Biochemist: Which surface of the target does the binder cover? The target is a response regulatory domain-containing protein from the Parcubacteria group, possibly just one domain of it, and the binder is an 85-residue minibinder.

Target sequence: MRSKKILTVDDDPFYGNLYRDILEAHGYRTKQAFNASDGLRLAGEFRPDLIILDVMMPEREGLLDGYGLLEELRNERKFRSLPVVMVTALNEDGDRQRAFDLGATDYLPKQDLSPDGLIHLIEAYLKR

Starting binder: DEEYEKFVKDFKEIVKEFKEENPDLKVSEIDEELIDKYLEELYDKLISKYKYFSKKTKDEEEIKERMKRILYLYIIFSYEQEEKQ

Modelled complex:
């Protein structure tokens, strides 16, 4: 059975490493992007089955933040149905609603993040 | 790359020490206040490396909170993996 592929996009390398350790311990293949531009590139190159995406990424080389990446993904036909789970420090109702309005699959504030909780959440979107 | 892997090693050493001192804790009993005392010994070393690899902020209080959160998650992860054995 083919291992599912997960792309993580977060400019904090320590969250990136944490996601890698958690995900690979559970049998997933992973790649890490540290900005929105690399996230979009790797979405095309790595062809992930799910993206974990942070919102708060400083502007770099054309893409502004995680909302911008999400919007770009949803504008491309090949990524329109790709699960994108926002995992971010933003914790306001408006931030959550904006993520869903832009086409996020789910939203998890980092203050609510736990290793088993993350796995449980993404399994709901990867069970095919 | 090489400095990043050494930093990960430092975090894993703290996790090991925490588990050796708290062998009977349940995941539900672990909180960030308990983690604070393990940060103090290594704080200066960890904060410099965190600043180097993270580009989000230079505010020391915010950096401390992020470091504490990451350490907490690694400790939780370690206990969760052990419960599955």
């Amino acid at each position: 059975m083919r291992s599912k592929k997960i792309l993580t996009v977060d400019d904090d390398p320590f969250y990136g490493n944490l996601y890698r350790d958690i995900l690979e311990a559970h049998g997933y293949r992973t790649k890490q992007a540290f900005n929105a531009s690399d996230g979009l590139r790797l979405a095309g190159e790595f062809r992930p089955d799910l993206i974990i995406l942070d919102v708060m990424m400083p502007e770099r080389e054309g893409l502004l933040d995680g909302y911008g990446l999400l919007e770009e993904l949803r504008n491309e036909r090949k990524f329109r149905s790709l699960p994108v789970v926002m995992v971010t420090a933003l914790n306001e109702d408006g931030d959550r609603q904006r993520a869903f309005d832009l086409g996020a699959t789910d939203y998890l504030p980092k203050q609510d993040l736990s290793p088993d909780g993350l796995i449980h959440l993404i399994e709901a979107y990867l069970k095919r | 790359d090489e400095e990043y892997e050494k930093f990960v090693k430092d975090f894993k050493e703290i996790v090991k020490e925490f588990k050796e001192e708290n062998p009977d804790l349940k995941v539900s009993e672990i909180d960030e206040e308990l983690i604070d005392k393990y940060l103090e010994e290594l704080y200066d070393k960890l904060i410099s490396k965190y600043k180097y690899f993270s580009k989000k902020t230079k505010d020391e209080e915010e950096i401390k909170e992020r470091m504490k959160r990451i350490l907490y998650l690694y400790i939780i992860f370690s206990y969760e993996q052990e419960e599955k054995q």

Structural biologist: It covers a mostly helical face made of two target stretches, D12 to H26 and K110 to D116. Exposed hydrophobic residues such as F14, L18 and P115 lie among acidic ones such as D12, D21 and D116. All the structures and effects here are computed, and none has been confirmed by experiment.

Biochemist: What happens with the binder swaps Y to E at position 4, Y to E at position 74 and K to L at position 84?

Structural biologist: That mutant is predicted to bind far worse. E4 still touches target P13 but loses tyrosine's backbone hydrogen bond there and its contact with F14. Position 74 trades hydrogen bonds to target N17 and D21 for a negative charge beside D21, which probably repels. L84 gives up lysine's bonds to H26 and D116.

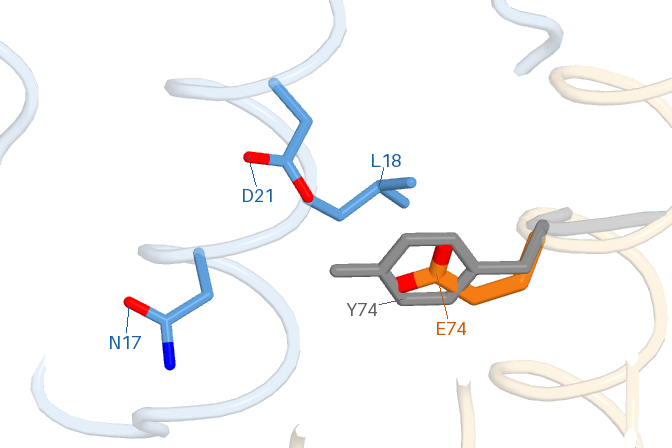
Y to E at position 74 near target N17, L18 and D21, with the old side chain gray, the new one orange and target residues blue. In every panel, a dashed line is a polar contact in that particular model; the description keeps to bonds found in a majority of the models.

Biochemist: And V to I at position 8, Y to T at position 50 and E to Q at position 80?

Structural biologist: The predicted effect is negative. I8 reaches more of the target, adding P13 and F14, but the short T50 loses tyrosine's hold on D12 and F14. Q80 removes a like charge near target D116, yet only grazes that residue and P115.

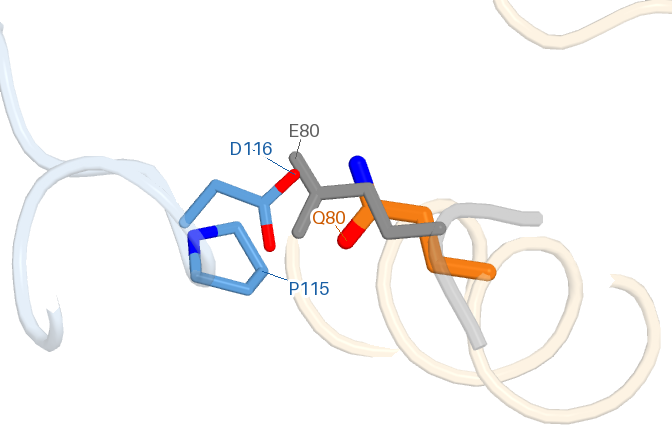
E to Q at position 80, beside target P115 and D116.

Biochemist: How about F to Y at position 7, S to D at position 54 and F to G at position 77?

Structural biologist: The combination is computed to be strongly unfavorable. Binder F77 lies across target D21, I22, A25 and P115, and glycine leaves that patch nearly bare while probably weakening helix 4. Y7 still meets F14, and position 54 has little contact to lose.

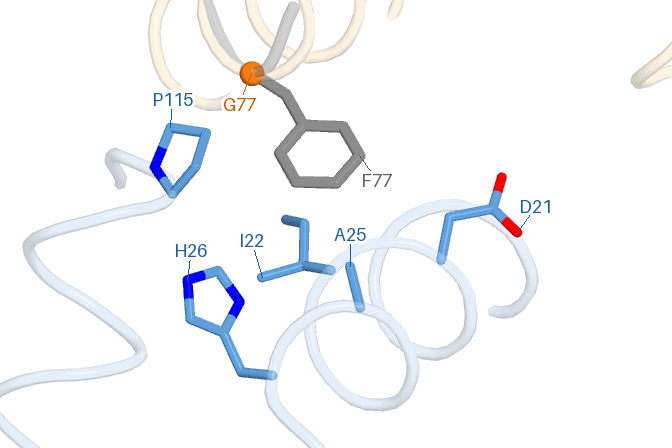
F to G at position 77, with target D21, I22, A25 and P115.

Biochemist: What about R to Y at position 66 with R to L at position 69?

Structural biologist: Binding is predicted to be worse. Y66 finds target A89, but leucine cannot replace the hydrogen bonds R69 donates to the backbone of target K110, Q111 and L113.

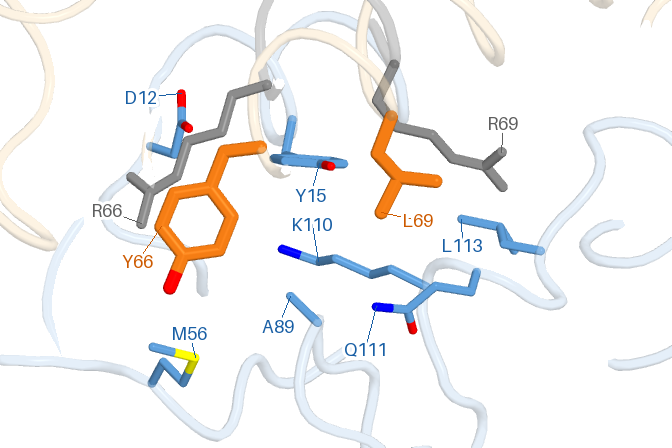
R to L at position 69 and R to Y at position 66, near target A89, K110, Q111 and L113.

Biochemist: Take F to W at position 7, K to E at position 56 and L to F at position 73.

Structural biologist: The predicted effect is strongly negative. The model cannot place this binder reliably, so its new contacts are unknown. Originally F7 rests on target F14, K56 pairs with D11, and L73 sits against L18 and L113. Crowding or charge repulsion could be responsible.

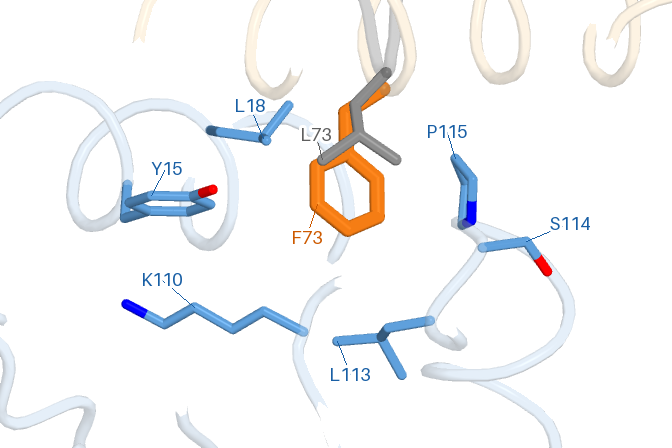
L to F at position 73, with target L18, L113 and P115.

Biochemist: What do I to W at position 70 and Y to H at position 74 do?

Structural biologist: They are computed to be very unfavorable. W70 hydrogen-bonds to the backbone of target F14 but leaves Y15, while H74 keeps N17 and L18 but loses D21. Binder E80 also slips from P115 and the D116 backbone, suggesting that the bulky tryptophan may shift helix 4.

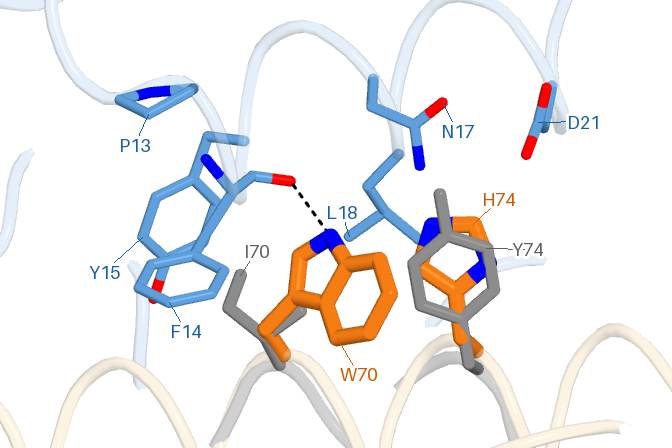
Y to H at position 74 and I to W at position 70, near target F14, Y15, N17 and D21.

Biochemist: And F to K at position 7 with L to A at position 73?

Structural biologist: This mutant is predicted to bind much worse, with no dependable placement on the target. Lysine would put a charge by target F14, and alanine is probably too short to cover L18 and L113.

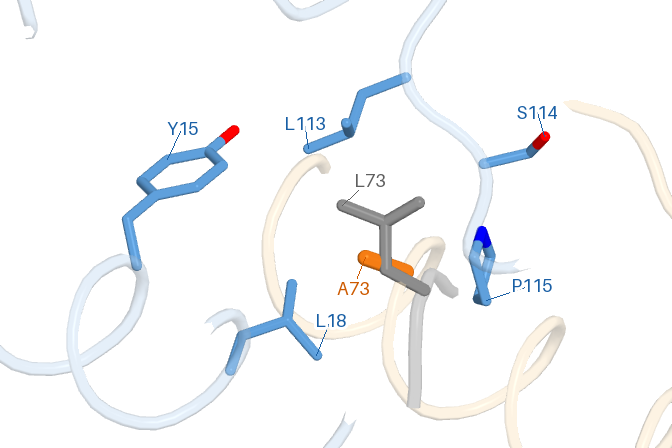
L to A at position 73, with target L18 and L113.

Biochemist: How do Y to Q at position 50 and F to D at position 53 fare?

Structural biologist: They are computed to be unfavorable. Both original rings lean on target F14, and neither polar replacement keeps a stable contact. Bonds from binder Y4 to P13, K56 to D11 and Y74 to N17 also disappear.

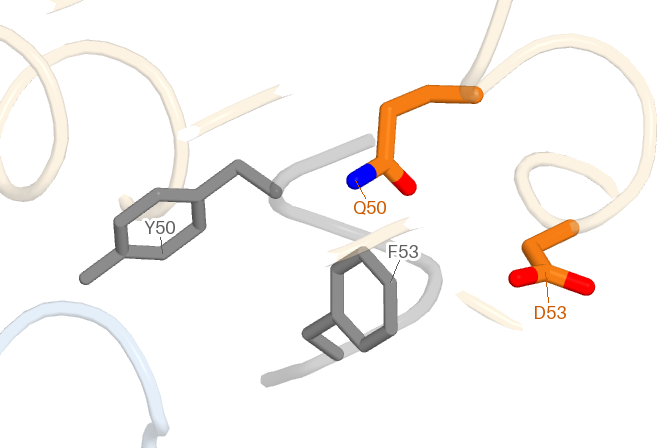
Y to Q at position 50 and F to D at position 53, with the old binder overlaid on the new pose and no target residue near enough to draw.

Biochemist: What of L to M at position 73 and F to L at position 77?

Structural biologist: Their predicted effect is negative. M73 extends to target S114 and P115, but L77 no longer reaches A25, and binder R69 loses its bonds to the target backbone. Hydrophobic character alone seems insufficient here, so shape probably matters.

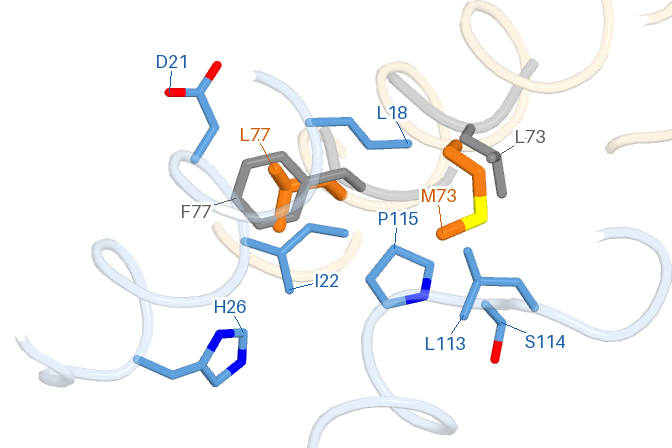
L to M at position 73 and F to L at position 77, near target L18, I22, L113 and P115.

Biochemist: And Y to E at position 4 with F to M at position 7?

Structural biologist: That pair is predicted to bind far better and becomes the current lead. E4 touches only target P13, while M7 keeps the contact with F14. Binder V8 gains P13, and K12 and Y52 hydrogen-bond to N17 and D12 respectively, though Y74 loses its bond to D21. Flexible methionine may let the binder settle differently, but neither swap can be credited alone. E4 also appears in the first mutant, which points to positions 74 and 84 for that loss.

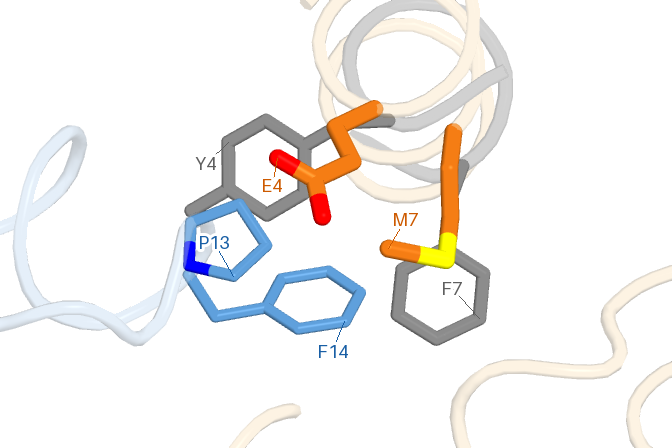
Y to E at position 4 and F to M at position 7 by target P13 and F14, with the old binder overlaid on the new pose.

Biochemist: With E4 and M7 carried forward, what about V to P at position 8 and R to Y at position 69?

Structural biologist: The predicted effect is sharply negative. Y69 bonds to the backbone of target K110 and Q111, but P8 loses valine's contacts with P13, F14 and N17. Binder M7 and F11 also leave F14, plausibly because proline distorts helix 1.

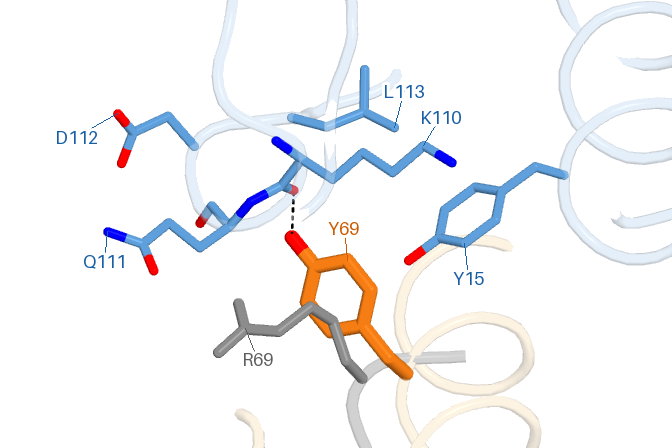
R to Y at position 69, beside target K110 and Q111.

Biochemist: Consider M to Y at position 7 and E to K at position 62.

Structural biologist: Predicted binding is much worse. Y7 merely brushes target F14, where methionine fits against it, and binder Y52 and E80 lose contacts with D12 and D116 respectively. Position 62 has no lasting contact either way, so the contacts say nothing about its share.

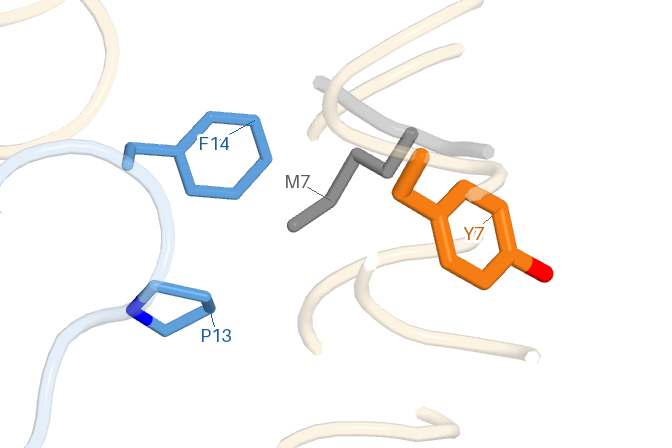
M to Y at position 7, near target P13 and F14.

Biochemist: And F to W at position 11 with F to M at position 53?

Structural biologist: These are computed to be highly unfavorable. W11 stays on target F14, but M53 leaves it. Binder Y50 and Y74 gain contacts, yet those recently acquired by V8, K12 and Y52 vanish, suggesting a disturbed fit around F14.

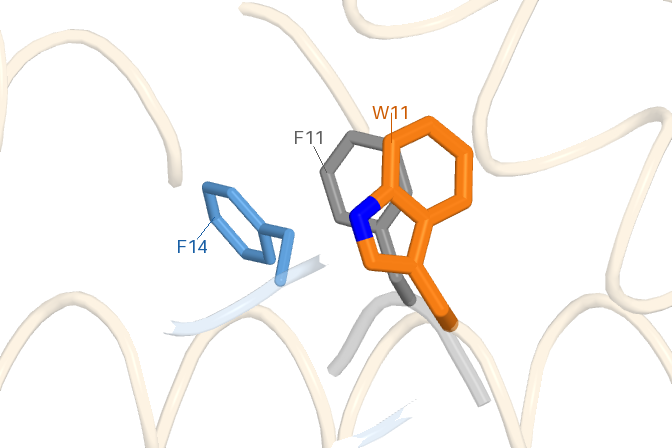
F to W at position 11, beside target F14.

Biochemist: What comes of Y to N at position 52 and R to E at position 69?

Structural biologist: The mutant is predicted to bind far worse. N52 loses tyrosine's contacts with target D12, P13 and F14. E69 hydrogen-bonds to Y15 instead of the Q111 backbone, and a carboxylate cannot donate to a backbone carbonyl as arginine does.

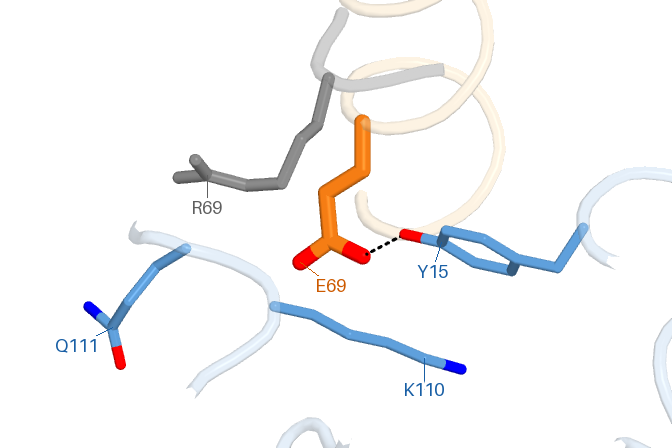
R to E at position 69, with target Y15, K110 and Q111.

Biochemist: How about R to N at position 69, I to V at position 70 and Y to R at position 74?

Structural biologist: There is a large negative predicted effect. V70 adds target Y15 and L18, and R74 forms a salt bridge with D21. However, position 74 loses F14, and the short N69 no longer reaches Q111.

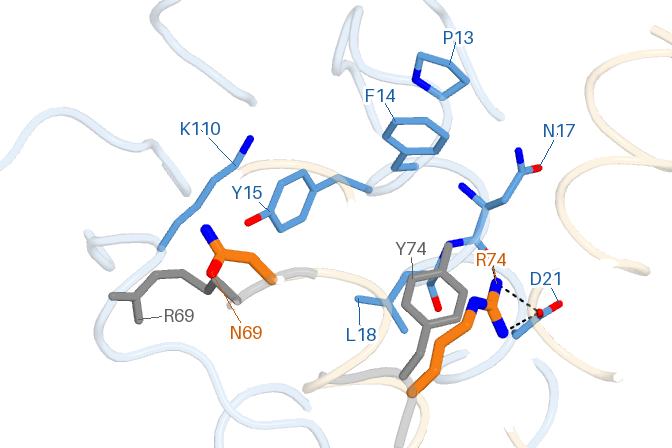
Y to R at position 74 and R to N at position 69, near target F14, Y15, N17 and D21.

Biochemist: And D to G at position 24, R to Y at position 66 and I to V at position 70?

Structural biologist: This set is computed to be favorable and becomes the current lead. Position 66 exchanges a salt bridge to target D12 for a hydrogen bond and adds contact with F14, while binder Y52 lets go of D12. V70 stays on F14, and G24 lies in a loop without target contact. Fuller coverage of F14 may help, though no swap is isolated. Y66 and V70 each appear in an earlier losing mutant, but there R69 is replaced too.

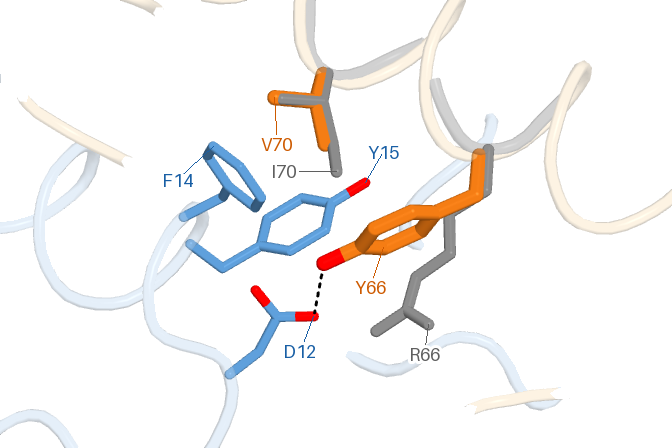
R to Y at position 66 and I to V at position 70, with target D12, F14 and Y15.

Biochemist: Keeping those, what about F to A at position 53 and Y to R at position 74?

Structural biologist: They are predicted to bind far worse. Both swaps take a ring away from target F14. R74 bonds to N17 and pairs with D21, but that apparently cannot repay the lost packing.

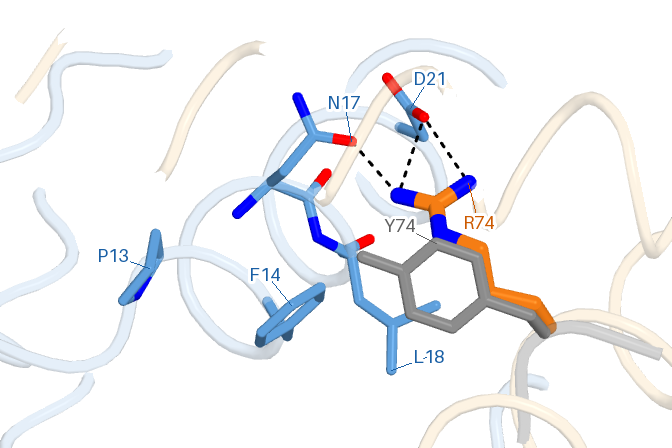
Y to R at position 74, near target F14, N17, L18 and D21.

Biochemist: Which design comes out best overall?

Structural biologist: The one carrying E4, M7, G24, Y66 and V70. It is predicted to bind far better than the starting binder, with a confidently modelled interface.

Final sequence: DEEEEKMVKDFKEIVKEFKEENPGLKVSEIDEELIDKYLEELYDKLISKYKYFSKKTKDEEEIKEYMKRVLYLYIIFSYEQEEKQ

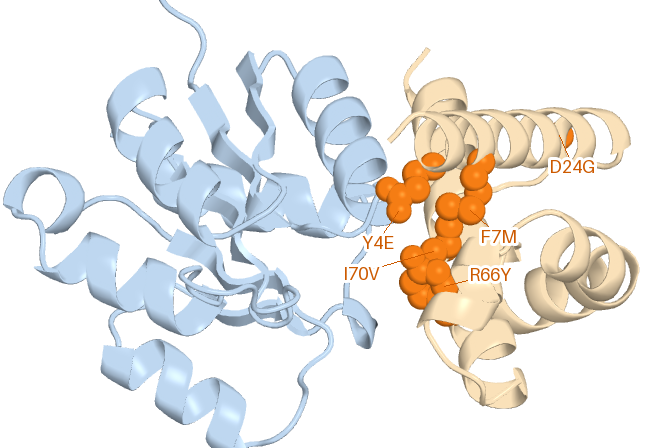
The whole final complex, with the target pale blue, the binder pale orange and side chains that differ from the start as orange spheres.

Biochemist: So what does this target want from a binder?

Structural biologist: The predictions favor a close-fitting hydrophobic surround for target F14: methionine at binder position 7, valines at 8 and 70, and aromatic rings at 11, 52, 53, 66 and 74. Tyrosines at 66 and 74 also hydrogen-bond to target D12 and N17. Along helix 4, they favor arginine at 69 for the backbone of target K110, Q111 and L113, leucine at 73 against L18 and L113, and phenylalanine at 77 across I22, A25 and P115. Binder E80 and K84 hold the edge near D116.

Since the swaps all come in groups, these preferences are inferences. The predictions argue against proline in helix 1, larger rings at 7, 11, 70 or 73, small side chains at 53, 73 or 77, and giving up the ring at 74 for a charge, even one that pairs with target D21.